User: A phenylalanine on a strand, flanked by valines and acidic residues, marks this site on the mitochondrial glycine cleavage system H protein of green plants. How does my 67-residue minibinder meet it?

Target: MALRIWASSTAKALRLSSASRPHFSPLFRCFSSAAVLDGLKYANSHEWVKHEGSVATIGITDHAQDHLGEVVFVELPEVGGSVTKATGFGAVESVKATSDVNSPISGEIVEVNSKLTKTPGLINKSPYEDGWMIKVKPSNPSELDSLMGPKEYTKFCEEEGAAAH

Starting binder: SFEKLLREFLEMLELFDRIFERMEEYFARERGKPGYSEKEAEEALERLRRAEERERRKYAERFRALQ

Modelled complex:
């Protein structure tokens, strides 16, 4: 394994500096969580989508799981079913709330993360990796163009938090 | 205040009842399908029960702090 661990491009740049390598601090985890969102698209209901070739992977964001708290159950749809943009496909139940999960795009469900039925806490621990919920074959790929990019989503979350006070 | 804390506690209990009902409805729909496991359904319900118990203990401590 190369020593070039991809925590972030910022962490890699700091490693090359003459002074010191940054600590794995709460600040680095917070920044890496936001910066690691490159290449994803986001809905204002806090779902993410990662489009890889003919398949799009969908889950809820780190912001969403943090607001929900401990996830105790995940309701998942069936493979072969359809999803429609902005329409619920499943649900996340937590100790603080029940939340429907909406699809950012329309398409056919080709895979469902069956690990979530046994280990729903993967949504809390790994929202962008092991905590993915469904994979979809998009029926209208242009729908991705109307979603937020990482910087726009970050700003959206900041504004939403400020308005809640 | 005691009244606010009591309201929060009752809302938490109602939330867990709703989650239980949603899980039972989900399992009813999934029962009979390939891949459904009654054991996994029971484990999920036990996970919910233990989560509720943890929340109840947190509220018990908060009520004691008000007295």
């Amino acid at each position: 394994m190369a020593l070039r661990i991809w925590a972030s491009s910022t962490a890699k740049a700091l490693r090359l500096s003459s002074a010191s390598r940054p600590h794995f601090s709460p600040l680095f985890r917070c920044f890496s969580s936001a910066a690691v969102l490159d290449g994803l698209k986001y809905a204002n209901s806090h779902e993410w989508v990662k489009h890889e070739g003919s398949v799009a992977t969908i889950g809820i964001t780190d912001h969403a799981q943090d607001h929900l708290g401990e996830v105790v159950f995940v309701e998942l749809p069936e493979v072969g079913g359809s999803v429609t943009k902005a329409t619920g496909f499943g649900a996340v139940e937590s100790v603080k709330a029940t939340s429907d999960v909406n699809s950012p795009i329309s398409g056919e469900i080709v895979e469902v993360n069956s690990k979530l039925t046994k280990t729903p806490g993967l949504i809390n621990k790994s929202p962008y990796e092991d905590g993915w919920m469904i994979k979809v074959k998009p029926s209208n790929p242009s729908e991705l163009d109307s979603l937020m990019g990482p910087k726009e989503y970050t700003k959206f979350c900041e504004e939403e938090g400020a308005a809640a006070h | 205040s005691f009244e606010k804390l009591l309201r929060e506690f009752l809302e938490m209990l109602e939330l867990f009842d709703r989650i239980f009902e949603r899980m039972e409805e989900y399992f009813a729909r999934e029962r009979g399908k390939p891949g459904y496991s009654e054991k996994e359904a029971e484990e999920a319900l036990e996970r919910l029960r233990r989560a509720e118990e943890r929340e109840r203990r947190k509220y018990a401590e908060r009520f004691r702090a008000l007295q």

Model: Nothing here is measured in a lab: the structures are predictions, and each effect is judged by the predicting model's score for the interface.

That phenylalanine is target F73, and the binder's two helices surround it with M23, Y26, F27 and A44. Binder L15, F16 and I19 lie along the target stretch from E93 to A97, while binder R22 forms salt bridges with target E75, E93 and D100.

User: What does L45I do in the binder's second helix?

Model: The design is predicted to bind worse than the starting sequence. Neither side chain has a steady target contact, but the pose shifts. Binder I19 reaches target V72, while binder Y26 loses its hydrogen bond to the target L76 backbone and binder A44 leaves target F73. The effect appears indirect.

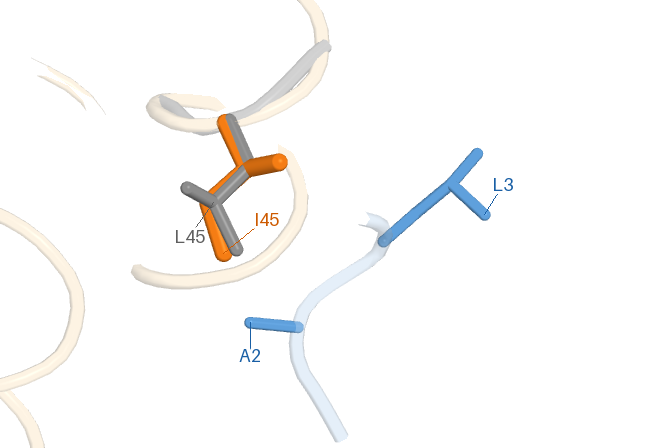
L45I near target A2 and L3, with the old side chain gray, the new one orange and target residues blue. Each close-up shows one of several predicted models, with close polar atoms joined by dashes; the text goes by what most predictions agree on, which may be fewer bonds.

User: And E55M, farther along that helix?

Model: The modelled interaction gets much weaker. Binder E55 rests against target V95, and with methionine the binder has no reliable placement. A hydrophobic side chain might seem suited to valine, so this contact alone does not explain the loss.

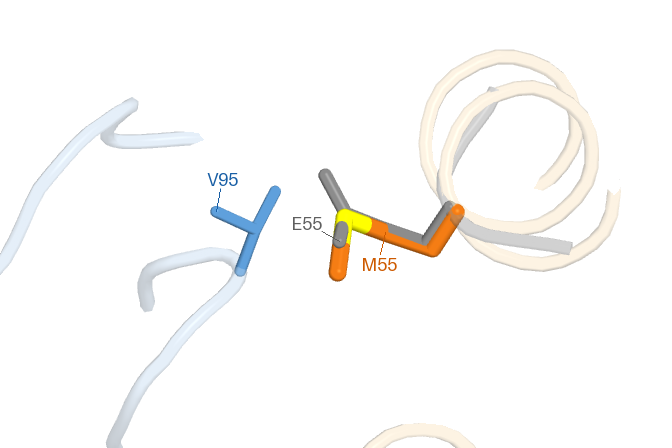
E55M beside target V95.

User: How does I19Y fare in the first helix?

Model: It is far inferior by the score. Binder I19 lies against target E93, and the tyrosine design cannot be placed with confidence. The larger ring may be hard to accommodate in this parent sequence.

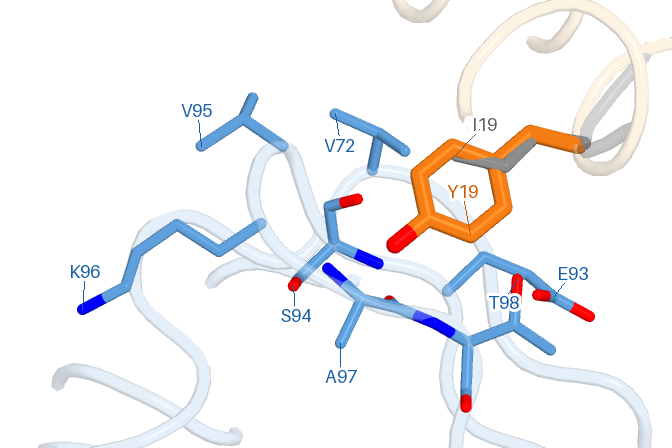
I19Y with target V72 and the stretch from E93 to T98.

User: What about E55V?

Model: This design is predicted to bind much worse. The glutamate's contact with target V95 gives way to an uncertain pose. Both a long and a short hydrophobic replacement lose, suggesting that charge or polarity matters here.

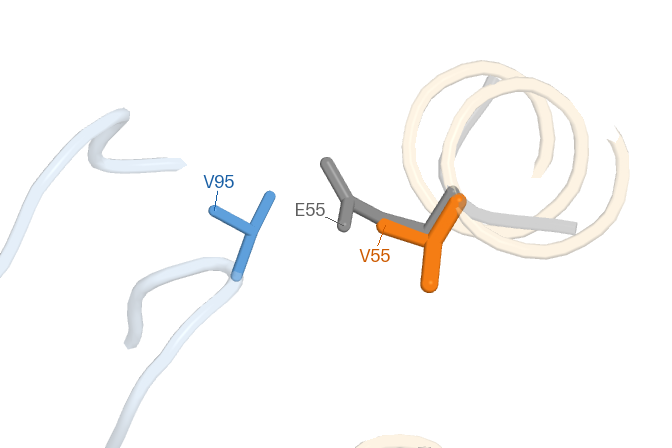
E55V beside target V95.

User: What happens with L15S in the first helix?

Model: The modelled interaction becomes far weaker. Binder L15 covers target K96 and A97, and serine leaves no dependable pose. A small polar side chain probably cannot replace leucine's nonpolar surface.

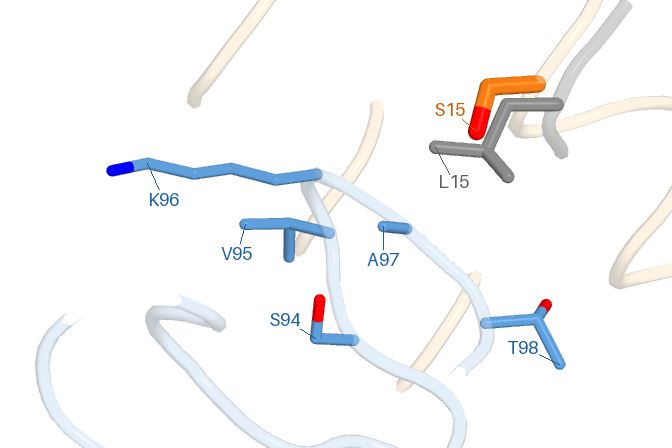
L15S with target S94 through T98.

User: And R56Q in the second helix?

Model: It is inferior by the score. Neither residue holds a steady contact with the target. The pose moves and binder E52 gains a salt bridge with target R4, but the contacts offer no clear reason for the decline.

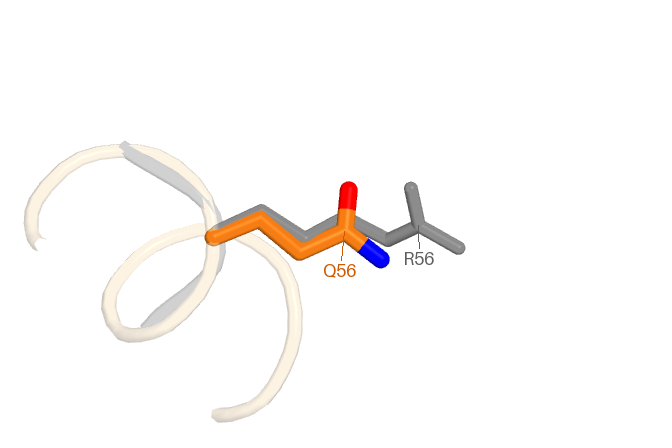
R56Q, with no target residue close enough to draw.

User: What does K33Y do in the binder's loop?

Model: The design is predicted to bind far worse. Binder K33 forms a salt bridge with target E78, and the tyrosine design has no trustworthy pose. Either the lost charge or the added ring could be responsible.

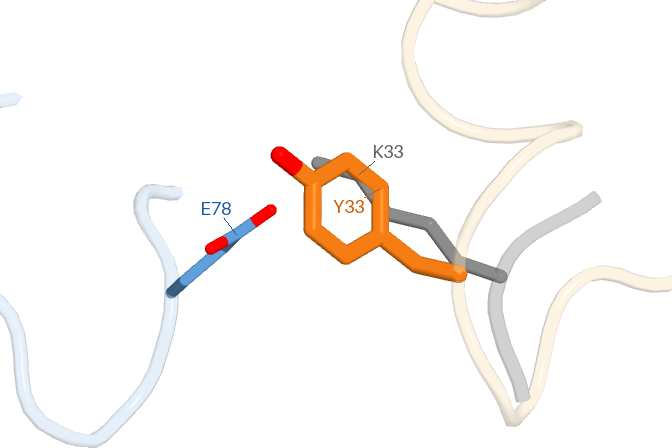
K33Y near target E78.

User: What comes of F16Y in the first helix?

Model: The modelled interaction gets far weaker. Binder F16 sits against target V95, and after the substitution the binder's position is in doubt. Tyrosine adds only a hydroxyl, which may be too polar or too bulky for this nonpolar contact.

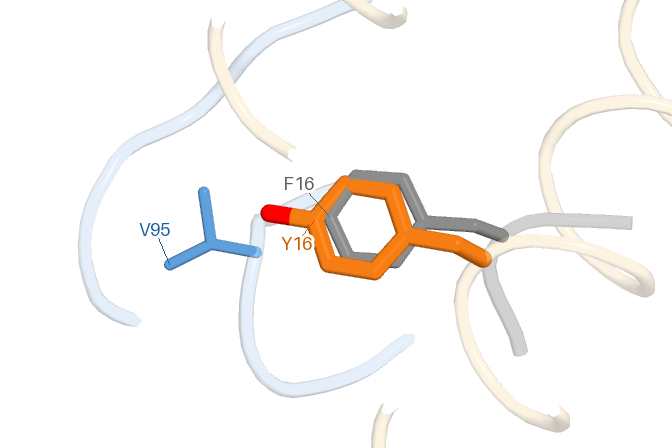
F16Y beside target V95.

User: How about R29S, late in the first helix?

Model: It is greatly inferior by the score. Binder R29 only grazes target E75, yet serine leaves the placement uncertain. So light a contact explains little, though a positive charge near this acidic surface may help.

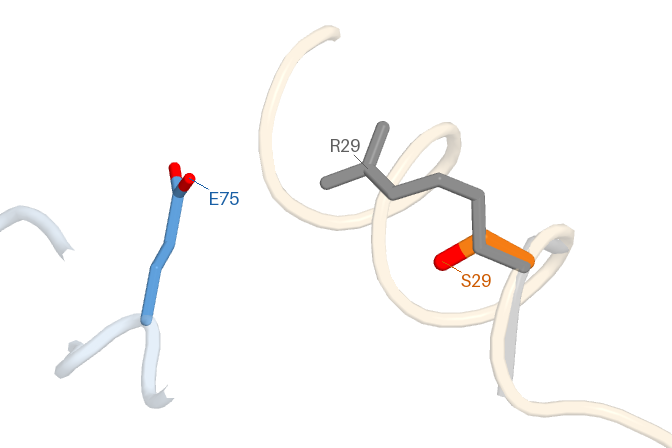
R29S near target E75.

User: And L48V in the second helix?

Model: The modelled interaction gets much stronger, and this design becomes the parent sequence. Valine keeps leucine's contact with target V72. Elsewhere, binder I19 now meets target T98, and binder R29 forms a salt bridge with target E75. The shorter side chain may let the helices settle more snugly against the target.

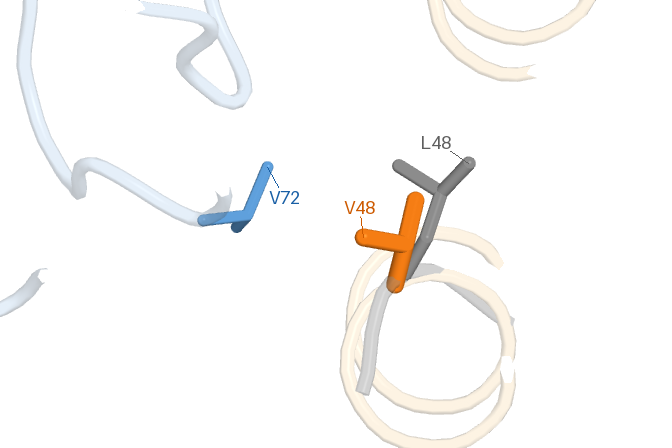
L48V beside target V72.

User: With L48V carried forward, what does neighboring R47L do?

Model: It is predicted to bind much worse. In the parent sequence, binder R47 hydrogen bonds to the backbone of target V72 and T117 and leans on target P120. Leucine's side chain cannot donate hydrogen bonds, which may be why no convincing pose remains.

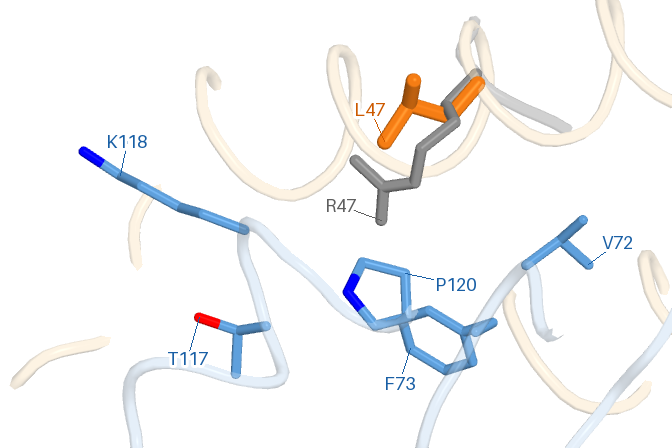
R47L with target V72, F73, T117, K118 and P120.

User: What about E55M on this parent sequence?

Model: Again it is far inferior by the score. Binder E55 still sits against target V95, and methionine again leaves the pose unresolved. L48V does not make this substitution tolerable.

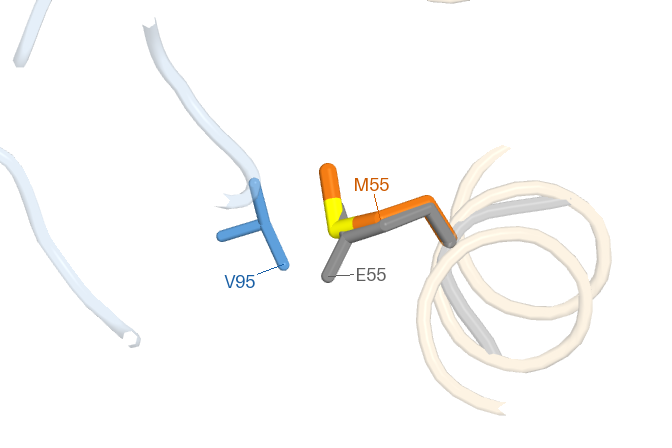
E55M beside target V95 in the L48V background.

User: How does E30R fare at the end of the first helix?

Model: The design is superior by the score, so E30R joins L48V in the parent sequence. Binder E30 has no steady contact in the L48V design, whereas arginine hydrogen bonds to the backbone of target L76. Some contacts go: binder I19 with target T98, the salt bridge from binder R29 to target E75, and the packing of binder K33 against target E78. The new bond, perhaps helped by a positive charge near acidic target E78, seems to outweigh them.

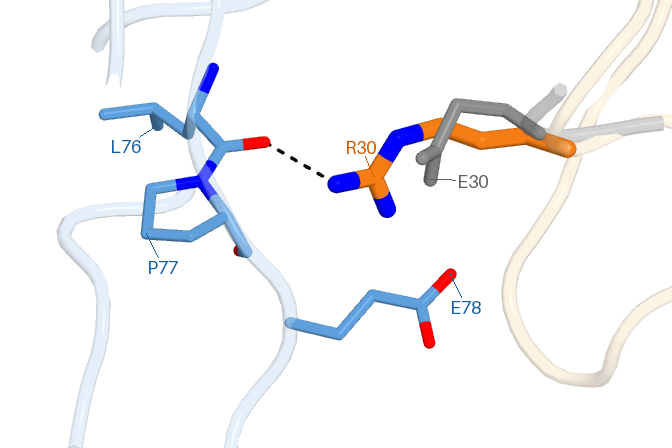
E30R with target L76, P77 and E78.

User: And L15M?

Model: The modelled interaction gets much weaker. Methionine keeps leucine's contacts with target K96 and A97 and adds target V95, while binder E55 no longer sits close to the like charge of target E70. These changes do not explain the loss. Since serine also loses, leucine's particular shape may matter.

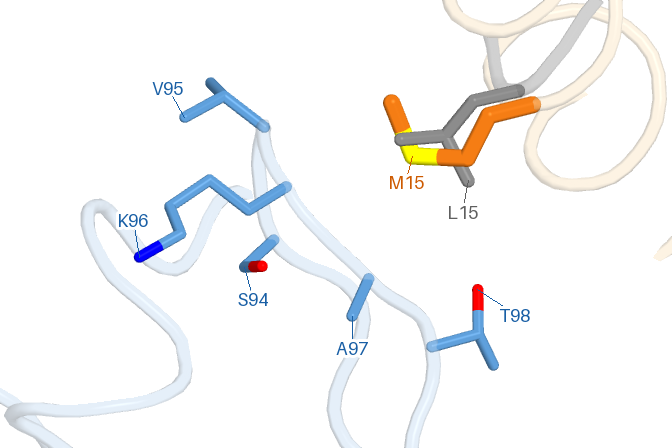
L15M with target S94 through T98.

User: What does K33L do?

Model: The design is about level by the score, and the parent sequence keeps lysine. The salt bridge with target E78 dwindles to a glancing contact, so it appears dispensable here. The loss with K33Y may therefore reflect the ring, or a greater need for lysine before binder R30 is present.

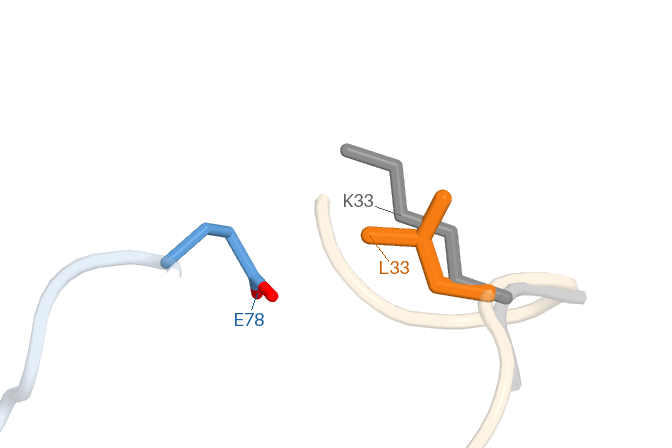
K33L near target E78.

User: How about Y26F in the first helix?

Model: It is predicted to bind about equally well and is not carried forward. Although the pose shifts, phenylalanine lies against target F73 and E75 just as tyrosine does. The ring seems to matter more than the hydroxyl.

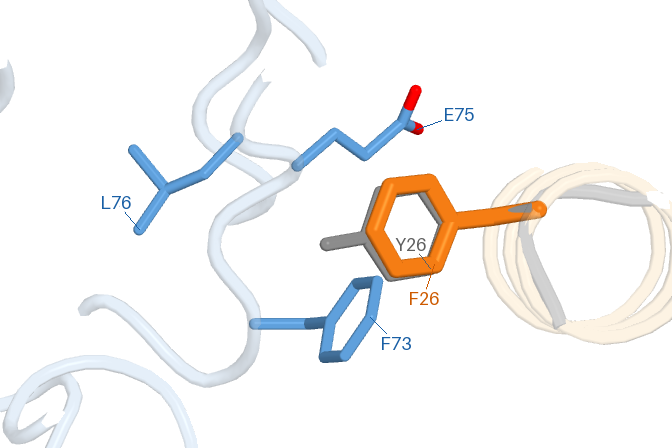
Y26F with target F73, E75 and L76.

User: And E40D, early in the second helix?

Model: The modelled interaction is essentially unchanged, and the parent sequence stays. The shorter aspartate gives up packing against target K118 but keeps the salt bridge, suggesting that the packing adds little.

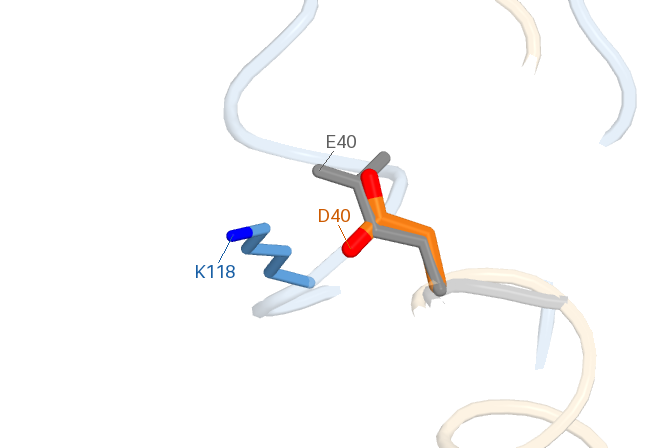
E40D beside target K118.

User: What does I19Y do now that L48V+E30R is in place?

Model: The design is predicted to bind worse. This time tyrosine has a defined pose: it keeps the contact with target E93, adds target V72 and S94, and hydrogen bonds to the backbone of target S94, A97 and T98. However, the binder shifts, and its R22 loses the salt bridge with target D100. Binder E55 also loses its closeness to target E70. Fitting the ring apparently costs more than the new contacts return.

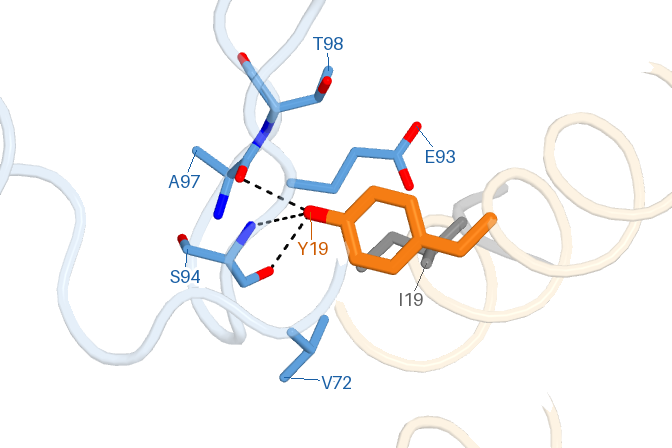
I19Y with target V72, E93, S94, A97 and T98.

User: And V48W?

Model: It is far inferior by the score. Binder V48 touches target V72, while tryptophan finds no steady contact and the pose shifts, adding packing between binder R22 and target E93. With valine ahead of both leucine and tryptophan, this position seems to have little room.

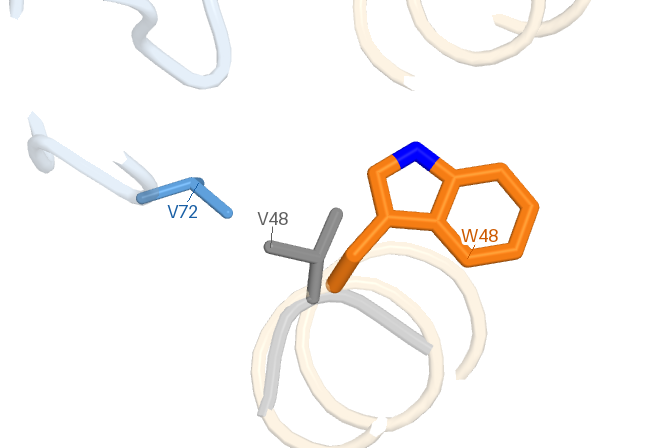
V48W near target V72.

User: Which design comes out best overall?

Model: L48V+E30R, which is predicted to bind far better than the starting sequence and has a confidently modelled interface.

Final binder: SFEKLLREFLEMLELFDRIFERMEEYFARRRGKPGYSEKEAEEALERVRRAEERERRKYAERFRALQ

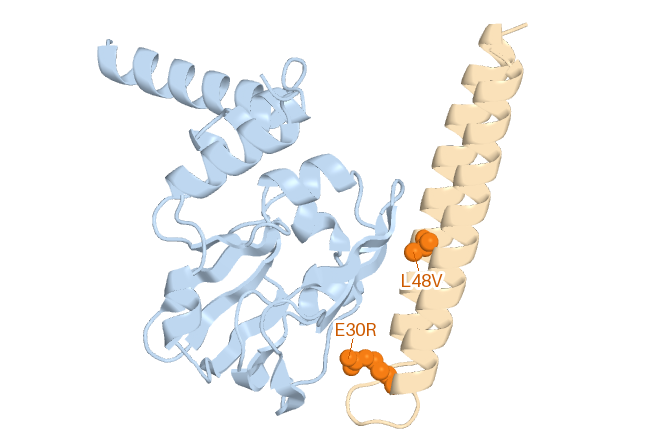
The whole final complex, with the target pale blue, the binder pale orange and the L48V+E30R side chains as orange spheres.

User: What does this target want from a binder?

Model: The predictions favor a closely fitted hydrophobic center. Binder M23, Y26, F27 and A44 surround target F73, with either tyrosine or phenylalanine serving at 26, and a compact valine at 48 meets target V72. Along target E93 to A97, they favor binder L15, F16 and I19 over every replacement tried.

Around that center, they favor arginines at binder 30 and 47 that hydrogen bond to the target backbone, and glutamate at 55. Binder R22 pairs with target E75, E93 and D100, and binder R54 with target E70, though neither is tested by substitution. Either acidic residue at binder 40 suits target K118, and binder 33 tolerates leucine in the final background.

The predictions argue against large rings at binder 19 and 48, hydrophobic replacements at 47 and 55, and serine or methionine at 15. In the starting background they also disfavor tyrosine at 16 or 33, serine at 29, and even L45I and R56Q, which lack steady target contacts. They favor preserving the fit of the whole interface over adding contacts at a single position.